Editing an antibody Fv against a tetratricopeptide repeat protein

The target, a tetratricopeptide repeat protein from Erysipelothrix aquatica: MNHFETEISQTRQLLESRAYNQAHHFVSQLIVQNPYAAIPQNLLAVVLDAMGDSELALIHFRIAWILEPQSRVVNYNLSLLDSHFRTKKYALTPADCAVEHTLSSVRLEKHGNVSIIVPIHRSPSLFNR

The starting Fv: VH: QVQLVQSGGGVVQPRRSLRLSCAASGFTFSKYFMHWVRQAPGKGLEWVAVILLNSNYKYYADSVKGRFTVSRDNSKNTLYLQMNSLRAEDTSVYYCARGSIKVEYGGLLSLYLDTWGQGTLVTVSS VL: QPVLTQPPSASGSPGQRVTISCSGSSSNIGYGFVNWYQQLPGTAPKLLIYSNNKRPSGVPDRFSGSKSGTSASLAISGLQSEDEAVYYCAAADFSGPLVPVFGGGTKLTVL

Structure prediction before any mutation:
């Protein structure tokens, strides 16, 4: 199972330096090489949102979610989309989810046809068994 | 030859249970999402359930949630649909279908049902 | 009712060209990909078109698909009597779980 630690760090560095076209290109190649992995899709969603394409970003968050429904990172990012908070800092790693909201206390409402969301109190992805 | 062969249909009374089976051959079963789709007499297609590969995650149409359970046995190349608390409106031809996912340009997923079983009729009547 | 809208019927004469429309929304056809299924009388559906305009092996090139915006079209040229069937469009819905949504079906009659 690939955790993409190096690729996440590279994407974060490109985002921090506002190299959005480079970040998009880098993550697009990750998706081509790893078409069924959730992490590259989550990275693309974050990059697209930073480029101002929040509608397409949401679609890629949902693609990441169907690939790995128990991902703490992806579920955290989706929970931010239903909040009224204006400071949307999407997570790239579990450590970025540090502000605690137990997911049992963050019950995502049905927003359009999105009907996720389940508490995740743990832990390892079942995707990698 | 990719094949899906179904069994387990029949006539059953309301509130009873029935289990459908779908035996797969000619492909690596564990690498594909598997779906159930039903069709009431004279009506269109209605998606019922999907079971994912690698994660054993399952999704259901609202009309069957809590009553139907999809499962798979990868060692037997077989997909199942356990239907409990059956109602008259569950009367349909039930199809199993192999779900293919293709990542297209831009990282978007194309989802399609490329092989279908022959269908099995479930009739729920008193 | 069906998420995708199709005319309930269509007709054409042998040799002619017929089109079947499919209308959806930005969250399904707009962002996604359209598939078409053919259901001959008394049989299971069969994949006819996937990813908007691609044909599986064994499907003749007189069947073609296209997409524009939130709408899609299946075209059948050189219409033959064996094309008499019900045609369903389908797409994934990106506003929720990626599960198929279907049109209501179009019954094609060959005159």
């Amino acid at each position: 199972m690939n955790h993409f630690e190096t690729e996440i760090s590279q994407t974060r560095q490109l985002l921090e330096s506002r190299a959005y076209n480079q970040a998009h290109h880098f993550v697009s190649q990750l998706i081509v090489q790893n078409p069924y992995a959730a992490i590259p899709q989550n990275l693309l969603a974050v990059v697209l949102d930073a480029m101002g394409d929040s509608e397409l970003a949401l679609i890629h968050f949902r693609i990441a979610w169907i690939l790995e429904p128990q991902s703490r990172v992806v579920n955290y990012n989706l929970s931010l989309l239903d909040s009224h908070f204006r400071t949307k800092k999407y997570a790239l790693t579990p450590a970025d989810c540090a502000v605690e909201h137990t997911l049992s206390s963050v019950r995502l409402e049905k927003h359009g046809n999105v009907s996720i969301i389940v508490p995740i109190h743990r832990s390892p992805s079942l995707f990698n068994r | 030859q990719v094949q899906l062969v179904q069994s387990g249909g029949g006539v059953v009374q309301p509130r009873r249970s029935l289990r459908l089976s779908c035996a797969a051959s000619g492909f690596t079963f564990s690498k594909y999402f598997m779906h159930w789709v039903r069709q009431a007499p004279g009506k269109g297609l209605e998606w019922v359930a999907v079971i994912l590969l690698n994660s054993n995650y399952k999704y259901y149409a609202d009309s069957v949630k809590g009553r139907f359970t999809v499962s798979r046995d990868n060692s037997k190349n077989t997909l199942y649909l356990q239907m409990n608390s059956l109602r008259a409106e569950d009367t349909s031809v039930y199809y199993c279908a192999r779900g293919s996912i293709k990542v297209e340009y831009g990282g978007l997923l194309s989802l399609y049902l490329d092989t279908w079983g022959q269908g099995t009729l479930v009739t729920v009547s008193s | 009712q069906p998420v995708l809208t199709q005319p309930p019927s269509a007709s054409g004469s042998p040799g002619q060209r017929v089109t079947i429309s499919c209308s959806g929304s930005s969250s399904n056809i707009g962002y996604g990909f359209v598939n078409w299924y053919q259901q001959l009388p008394g049989t299971a559906p069969k994949l006819l078109i996937y990813s908007n305009n691609k044909r599986p092996s064994g499907v003749p090139d007189r069947f073609s698909g296209s997409k524009s915006g939130t709408s899609a079209s299946l075209a059948i040229s050189g219409l033959q009597s064996e094309d008499e069937a019900v045609y369903y469009c389908a797409a994934a819905d990106f506003s929720g779980p990626l599960v198929p949504v279907f049109g209501g079906g179009t019954k094609l009659t060959v005159l």

Numbering runs sequentially along each chain. Binder residues are marked heavy or light, and all others belong to the target. Every structure and binding outcome here is computed, and none has been checked by experiment.

The site is mostly helical, with a hydrophobic stretch of L56, I59, I63, W65 and I66 among the polar Q41, E55, H60 and R62. Loops contribute P35, Y36, P69 and Q70. In the starting model, the light chain covers the stretch from E55 to I66, CDR-H2 lies against W65, P69 and Q70, and CDR-H3 reaches from P35 and Y36 across to H60 and I63. Each variant is made from the best design so far, the parent, and compared with it.

1. Carrying light P97->F, the Fv is probably a weaker binder than the parent. This CDR-L3 proline has no steady contact with the target, and the variant cannot be placed with confidence, so contacts do not explain the loss. Proline restricts the backbone and may hold the loop in shape for its neighbours. The parent stands.

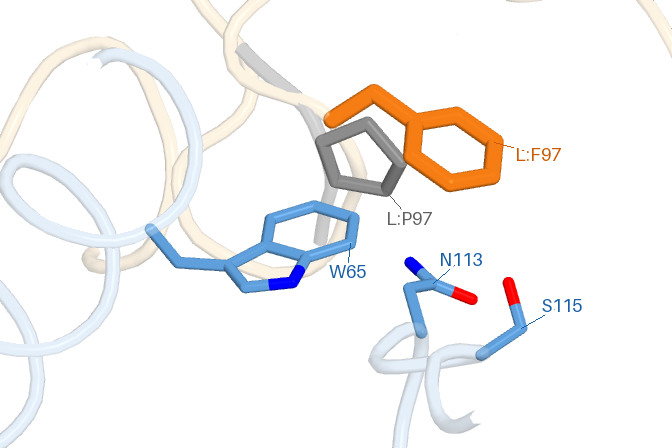
Light P97->F laid onto the parent's pose near W65, N113 and S115, with the old side chain gray, the new one orange and target residues blue. The close-ups each come from a single predicted structure, whose polar contacts are dashed; the text goes by what most predictions agree on, which may be fewer bonds.

2. What light S95->E does, in the prediction, is reduce binding sharply. The serine, also in CDR-L3, hydrogen-bonds to R62 through its backbone, whereas the glutamate variant has no reliable pose. An acid near an arginine looks attractive, but a longer, charged side chain may simply not fit this turn. Serine stays.

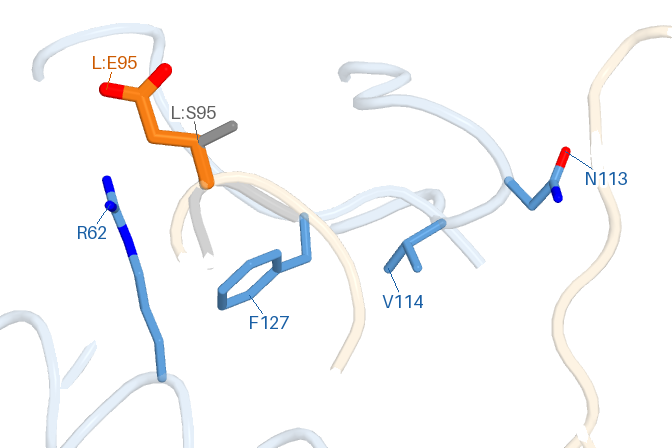
Light S95->E with target R62, N113, V114 and F127.

3. Heavy Y57->P leaves predicted binding to the target about unchanged. The CDR-H2 tyrosine lies against P69 and Q70 and hydrogen-bonds to Q70, while proline keeps only the P69 contact. The Fv shifts, however, bringing heavy F33 and heavy L53 onto Y36 and letting heavy Y59 hydrogen-bond to the backbone of I66. These gains plausibly offset the loss, and with no net benefit the edit is dropped.

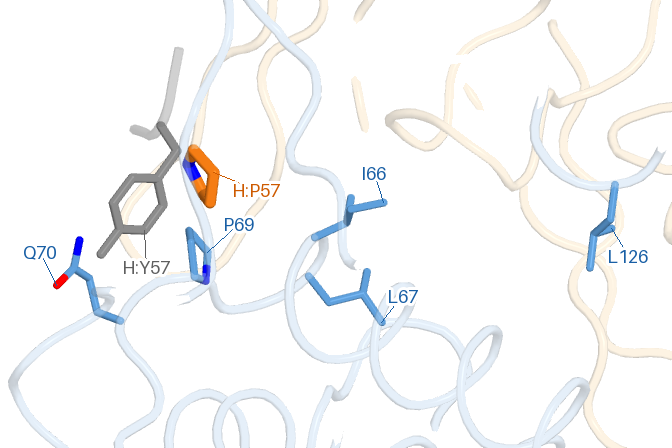
Heavy Y57->P with target I66, L67, P69 and Q70.

4. Basically, heavy S55->F pushes computed binding steeply downward. This CDR-H2 serine makes no consistent target contact, and the variant yields no trustworthy complex, so the cause is unclear. A bulky aromatic ring in place of a small polar group could disturb the loop or crowd the target. The parent is kept.

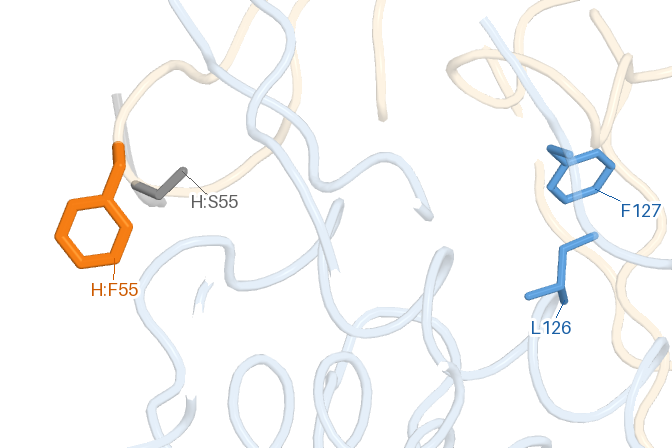
Heavy S55->F with target L126 and F127.

5. Heavy I101->F on the binder: predicted binding is down against the parent. In CDR-H3, the isoleucine rests on Y36 and makes a backbone hydrogen bond to it. Phenylalanine still meets Y36 and also reaches L67, but the hydrogen bond goes, the pose moves and light Y31 comes off L56. The extra reach seems not to pay for the displacement, and isoleucine stays.

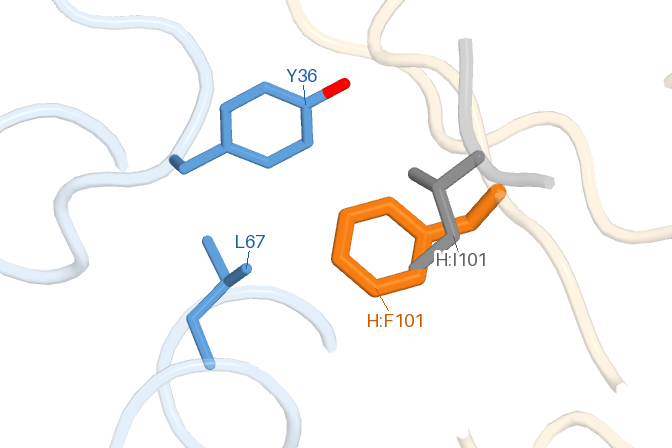
Heavy I101->F with target Y36 and L67.

6. Heavy K102->P is likely a setback. The CDR-H3 lysine only grazes Y36, and proline has no steady contact, so the larger changes lie elsewhere. As the pose shifts, heavy I101 loses its backbone hydrogen bond to Y36, and light Y31 gives up both packing and hydrogen bonding with E55, bonding to H60 instead. Proline probably reshapes the loop enough to reseat the whole Fv. The edit is discarded.

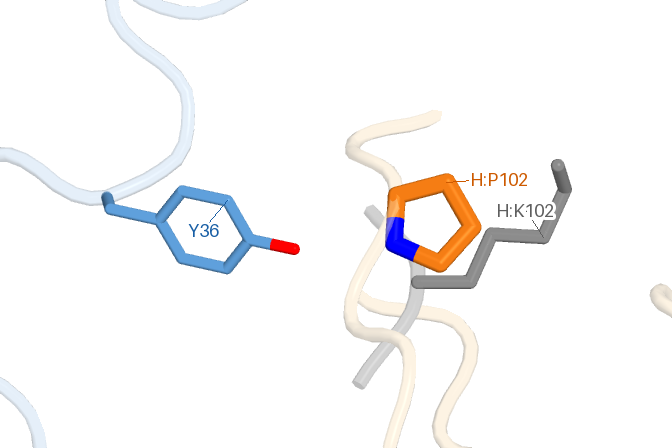
Heavy K102->P with target Y36.

7. Carrying light F94->W, the Fv is predicted to be a stronger binder than the parent. The CDR-L3 phenylalanine sits on I59, with its backbone hydrogen-bonded to R62. Tryptophan keeps both interactions and, in an adjusted pose, extends to I63. Those two isoleucines lie a helical turn apart, and the broader indole appears well suited to covering both. This variant becomes the parent.

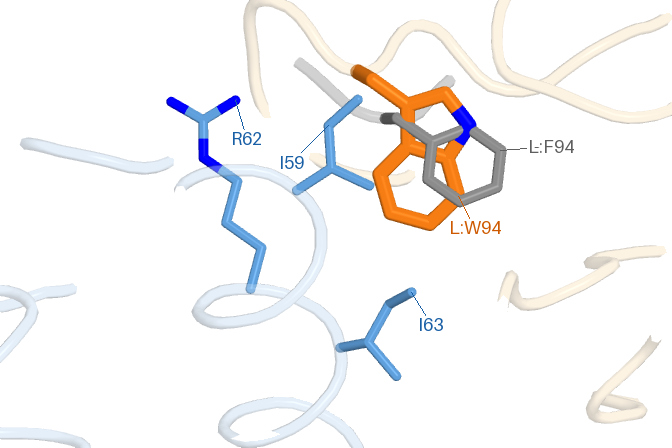
Light F94->W with target I59, R62 and I63.

8. What heavy G106->A does, basically, is cut modelled binding severely. The CDR-H3 glycine just brushes L44 and H60, and with alanine no convincing pose emerges. Such slight contacts hardly account for the result. Since only a methyl group is added, the loop may need a backbone conformation that glycine alone adopts easily. Glycine is retained.

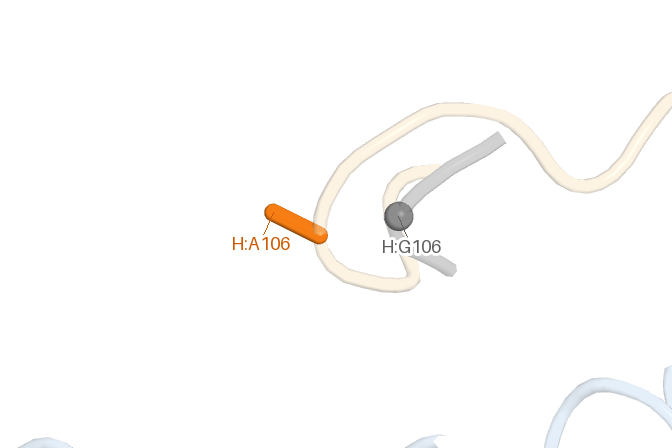
Heavy G106->A, with no target residue near enough to be drawn.

9. Heavy L109->P greatly weakens predicted binding to the target. In the parent, this CDR-H3 leucine covers I63 and I66, but proline reaches only I63. The Fv moves, heavy G107 loses its backbone hydrogen bond to Q41, and heavy L108 leaves H60. New packing, of heavy F33 on Y36 and L67 and of heavy L53 on Y36, does not compensate. Proline presumably both removes hydrophobic reach and distorts the preceding segment, and leucine stays.

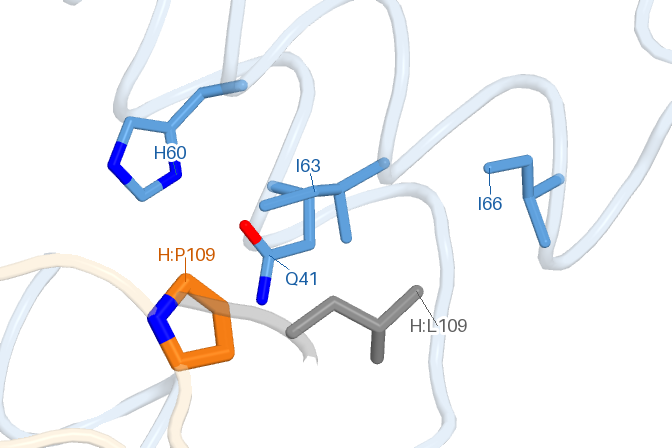
Heavy L109->P with target Q41, H60, I63 and I66.

10. Heavy G107->L pushes expected binding a long way downward. This CDR-H3 glycine hydrogen-bonds to Q41 through its backbone, and leucine trades that bond for contact with S28 and L44. In the altered pose, heavy F33 gains Y36 and L67 and heavy L52 gains L67, but light Y31 loses its hydrogen bond to E55. A side chain here seems to keep the backbone from approaching Q41, which added packing cannot make up for. The parent stands.

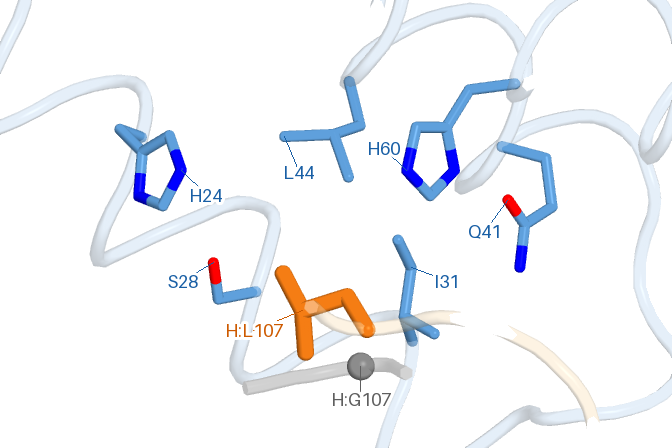
Heavy G107->L with target S28, I31, Q41, L44 and H60.

11. Heavy G107->N on the binder: computed binding is far down against the parent. Where glycine offers its backbone to Q41, the asparagine variant has no dependable pose to inspect. A polar side chain thus fares badly, as a hydrophobic one does, suggesting that the position needs glycine's small size or flexibility. Glycine again stays.

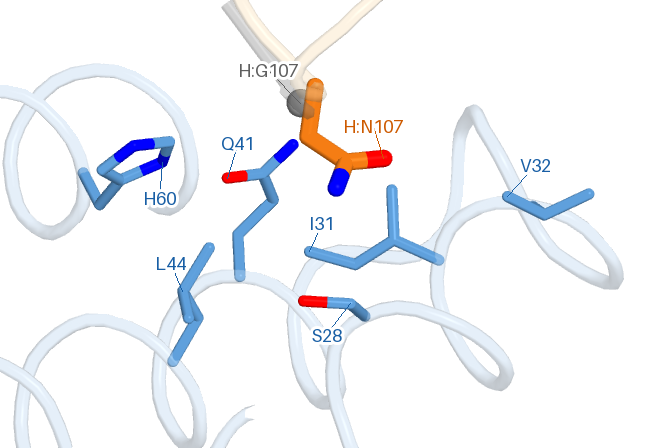
Heavy G107->N laid onto the parent's pose, with target S28, I31, Q41 and L44.

12. Light L98->V is likely an improvement. In the parent, the CDR-L3 leucine contacts I66. Valine keeps that contact and adds R62, and the pose shifts so that light W94 also lies against R62 and I66. The shorter side chain may let the loop settle closer to the helix, giving the tryptophan more surface to cover. The edit is carried forward alongside light W94.

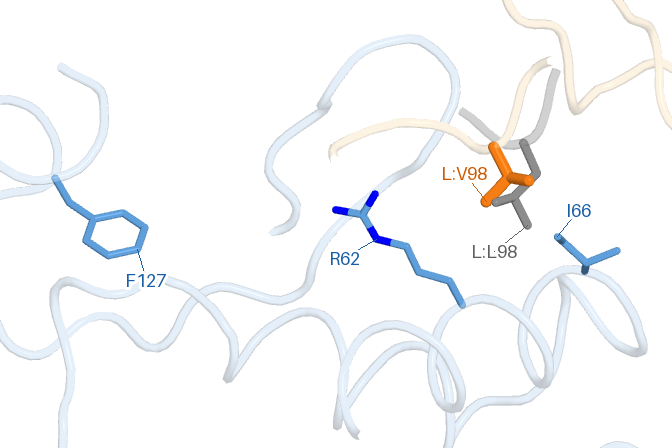
Light L98->V with target R62, I66 and F127.

13. Carrying light Y31->S, the Fv is predicted to be a much weaker binder than the parent. This CDR-L1 tyrosine hydrogen-bonds to E55 and spreads across E55, L56 and I59. The serine variant cannot be positioned reliably. Serine keeps a hydroxyl, but it is probably too short to reach E55 and has no ring to lay on the helix. Tyrosine is kept.

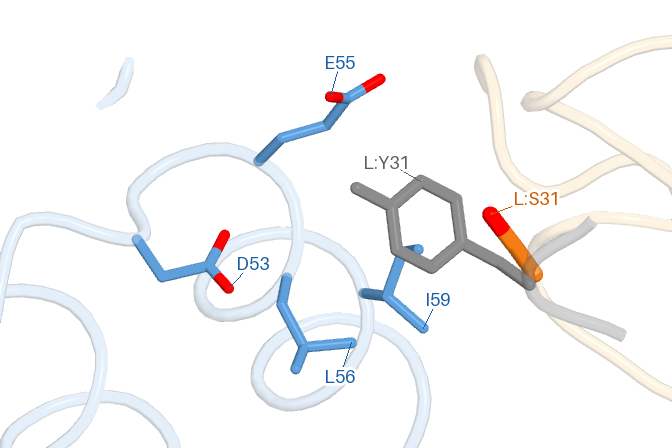
Light Y31->S laid onto the parent's pose, with target D53, E55, L56 and I59.

14. What light Y31->L does is reduce predicted binding drastically. Of the tyrosine's partners, leucine retains only I59, losing L56 and both interactions with E55. The pose changes too, and light W94 no longer packs against R62 or I66. Taken with the serine result, this suggests that neither a hydroxyl nor hydrophobic bulk is enough alone. The parent is unchanged.

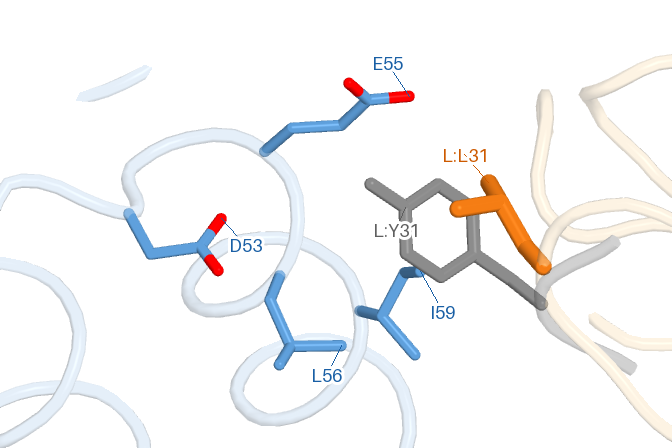
Light Y31->L with target D53, E55, L56 and I59.

15. Heavy V103->I strengthens modelled binding to the target. The CDR-H3 valine nestles against P35 and Y36. Isoleucine preserves both contacts and adds a backbone hydrogen bond to Y36. Its extra carbon may seat the residue more snugly and so align the main chain, while keeping valine's beta branching. The edit is adopted.

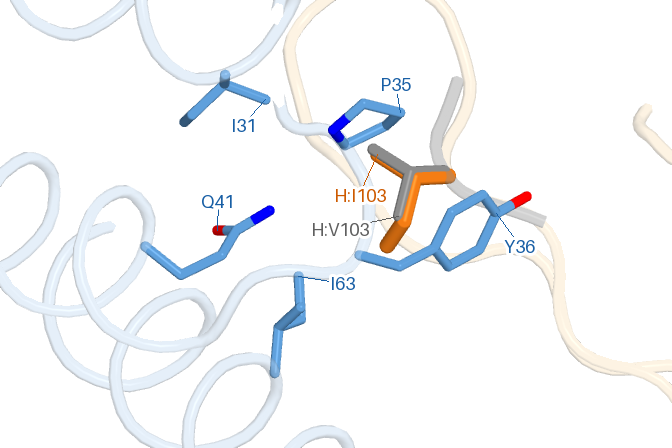
Heavy V103->I with target I31, P35, Y36, Q41 and I63.

The best design overall combines light F94->W, light L98->V and heavy V103->I. It is predicted to bind far better than the starting Fv, and its interface is modelled with confidence.

Its sequence: VH: QVQLVQSGGGVVQPRRSLRLSCAASGFTFSKYFMHWVRQAPGKGLEWVAVILLNSNYKYYADSVKGRFTVSRDNSKNTLYLQMNSLRAEDTSVYYCARGSIKIEYGGLLSLYLDTWGQGTLVTVSS VL: QPVLTQPPSASGSPGQRVTISCSGSSSNIGYGFVNWYQQLPGTAPKLLIYSNNKRPSGVPDRFSGSKSGTSASLAISGLQSEDEAVYYCAAADWSGPVVPVFGGGTKLTVL

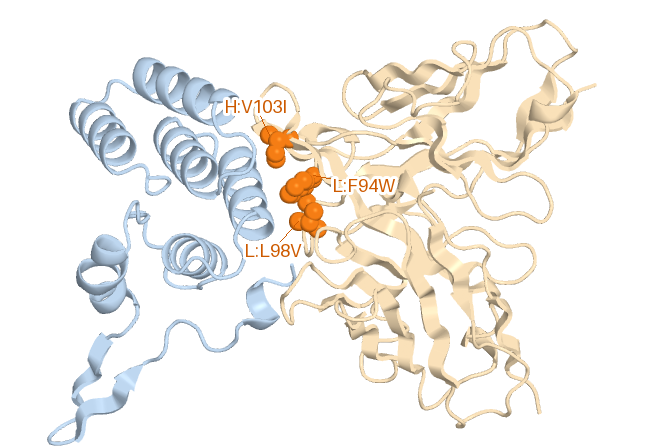
The whole final complex, with the target pale blue, the binder pale orange and the side chains that differ from the start as orange spheres.

For this target, the predictions favor close hydrophobic coverage of I59, I63 and I66, bordered by hydrogen bonds. They prefer a broad tryptophan at light 94, a compact valine at light 98 and leucine at heavy 109, with the backbones of light W94 and light G96 bonding to R62. At light 31 they favor tyrosine, which both covers L56 and I59 and bonds to E55, and at heavy 103 an isoleucine against P35 and Y36. Heavy L108 meets H60, heavy F33 meets I66, and heavy L52, heavy Y57 and heavy Y59 gather on W65, although heavy 57 tolerates proline in the starting Fv.

The predictions also favor keeping glycine at heavy 106 and heavy 107, the latter bonding to Q41. They disfavor proline at heavy 102 or heavy 109, glutamate at light 95, and phenylalanine at light 97, heavy 55 or heavy 101. The computed gains all come from modest changes in the size of hydrophobic side chains already touching the target, while new packing bought at the cost of existing hydrogen bonds brings no improvement.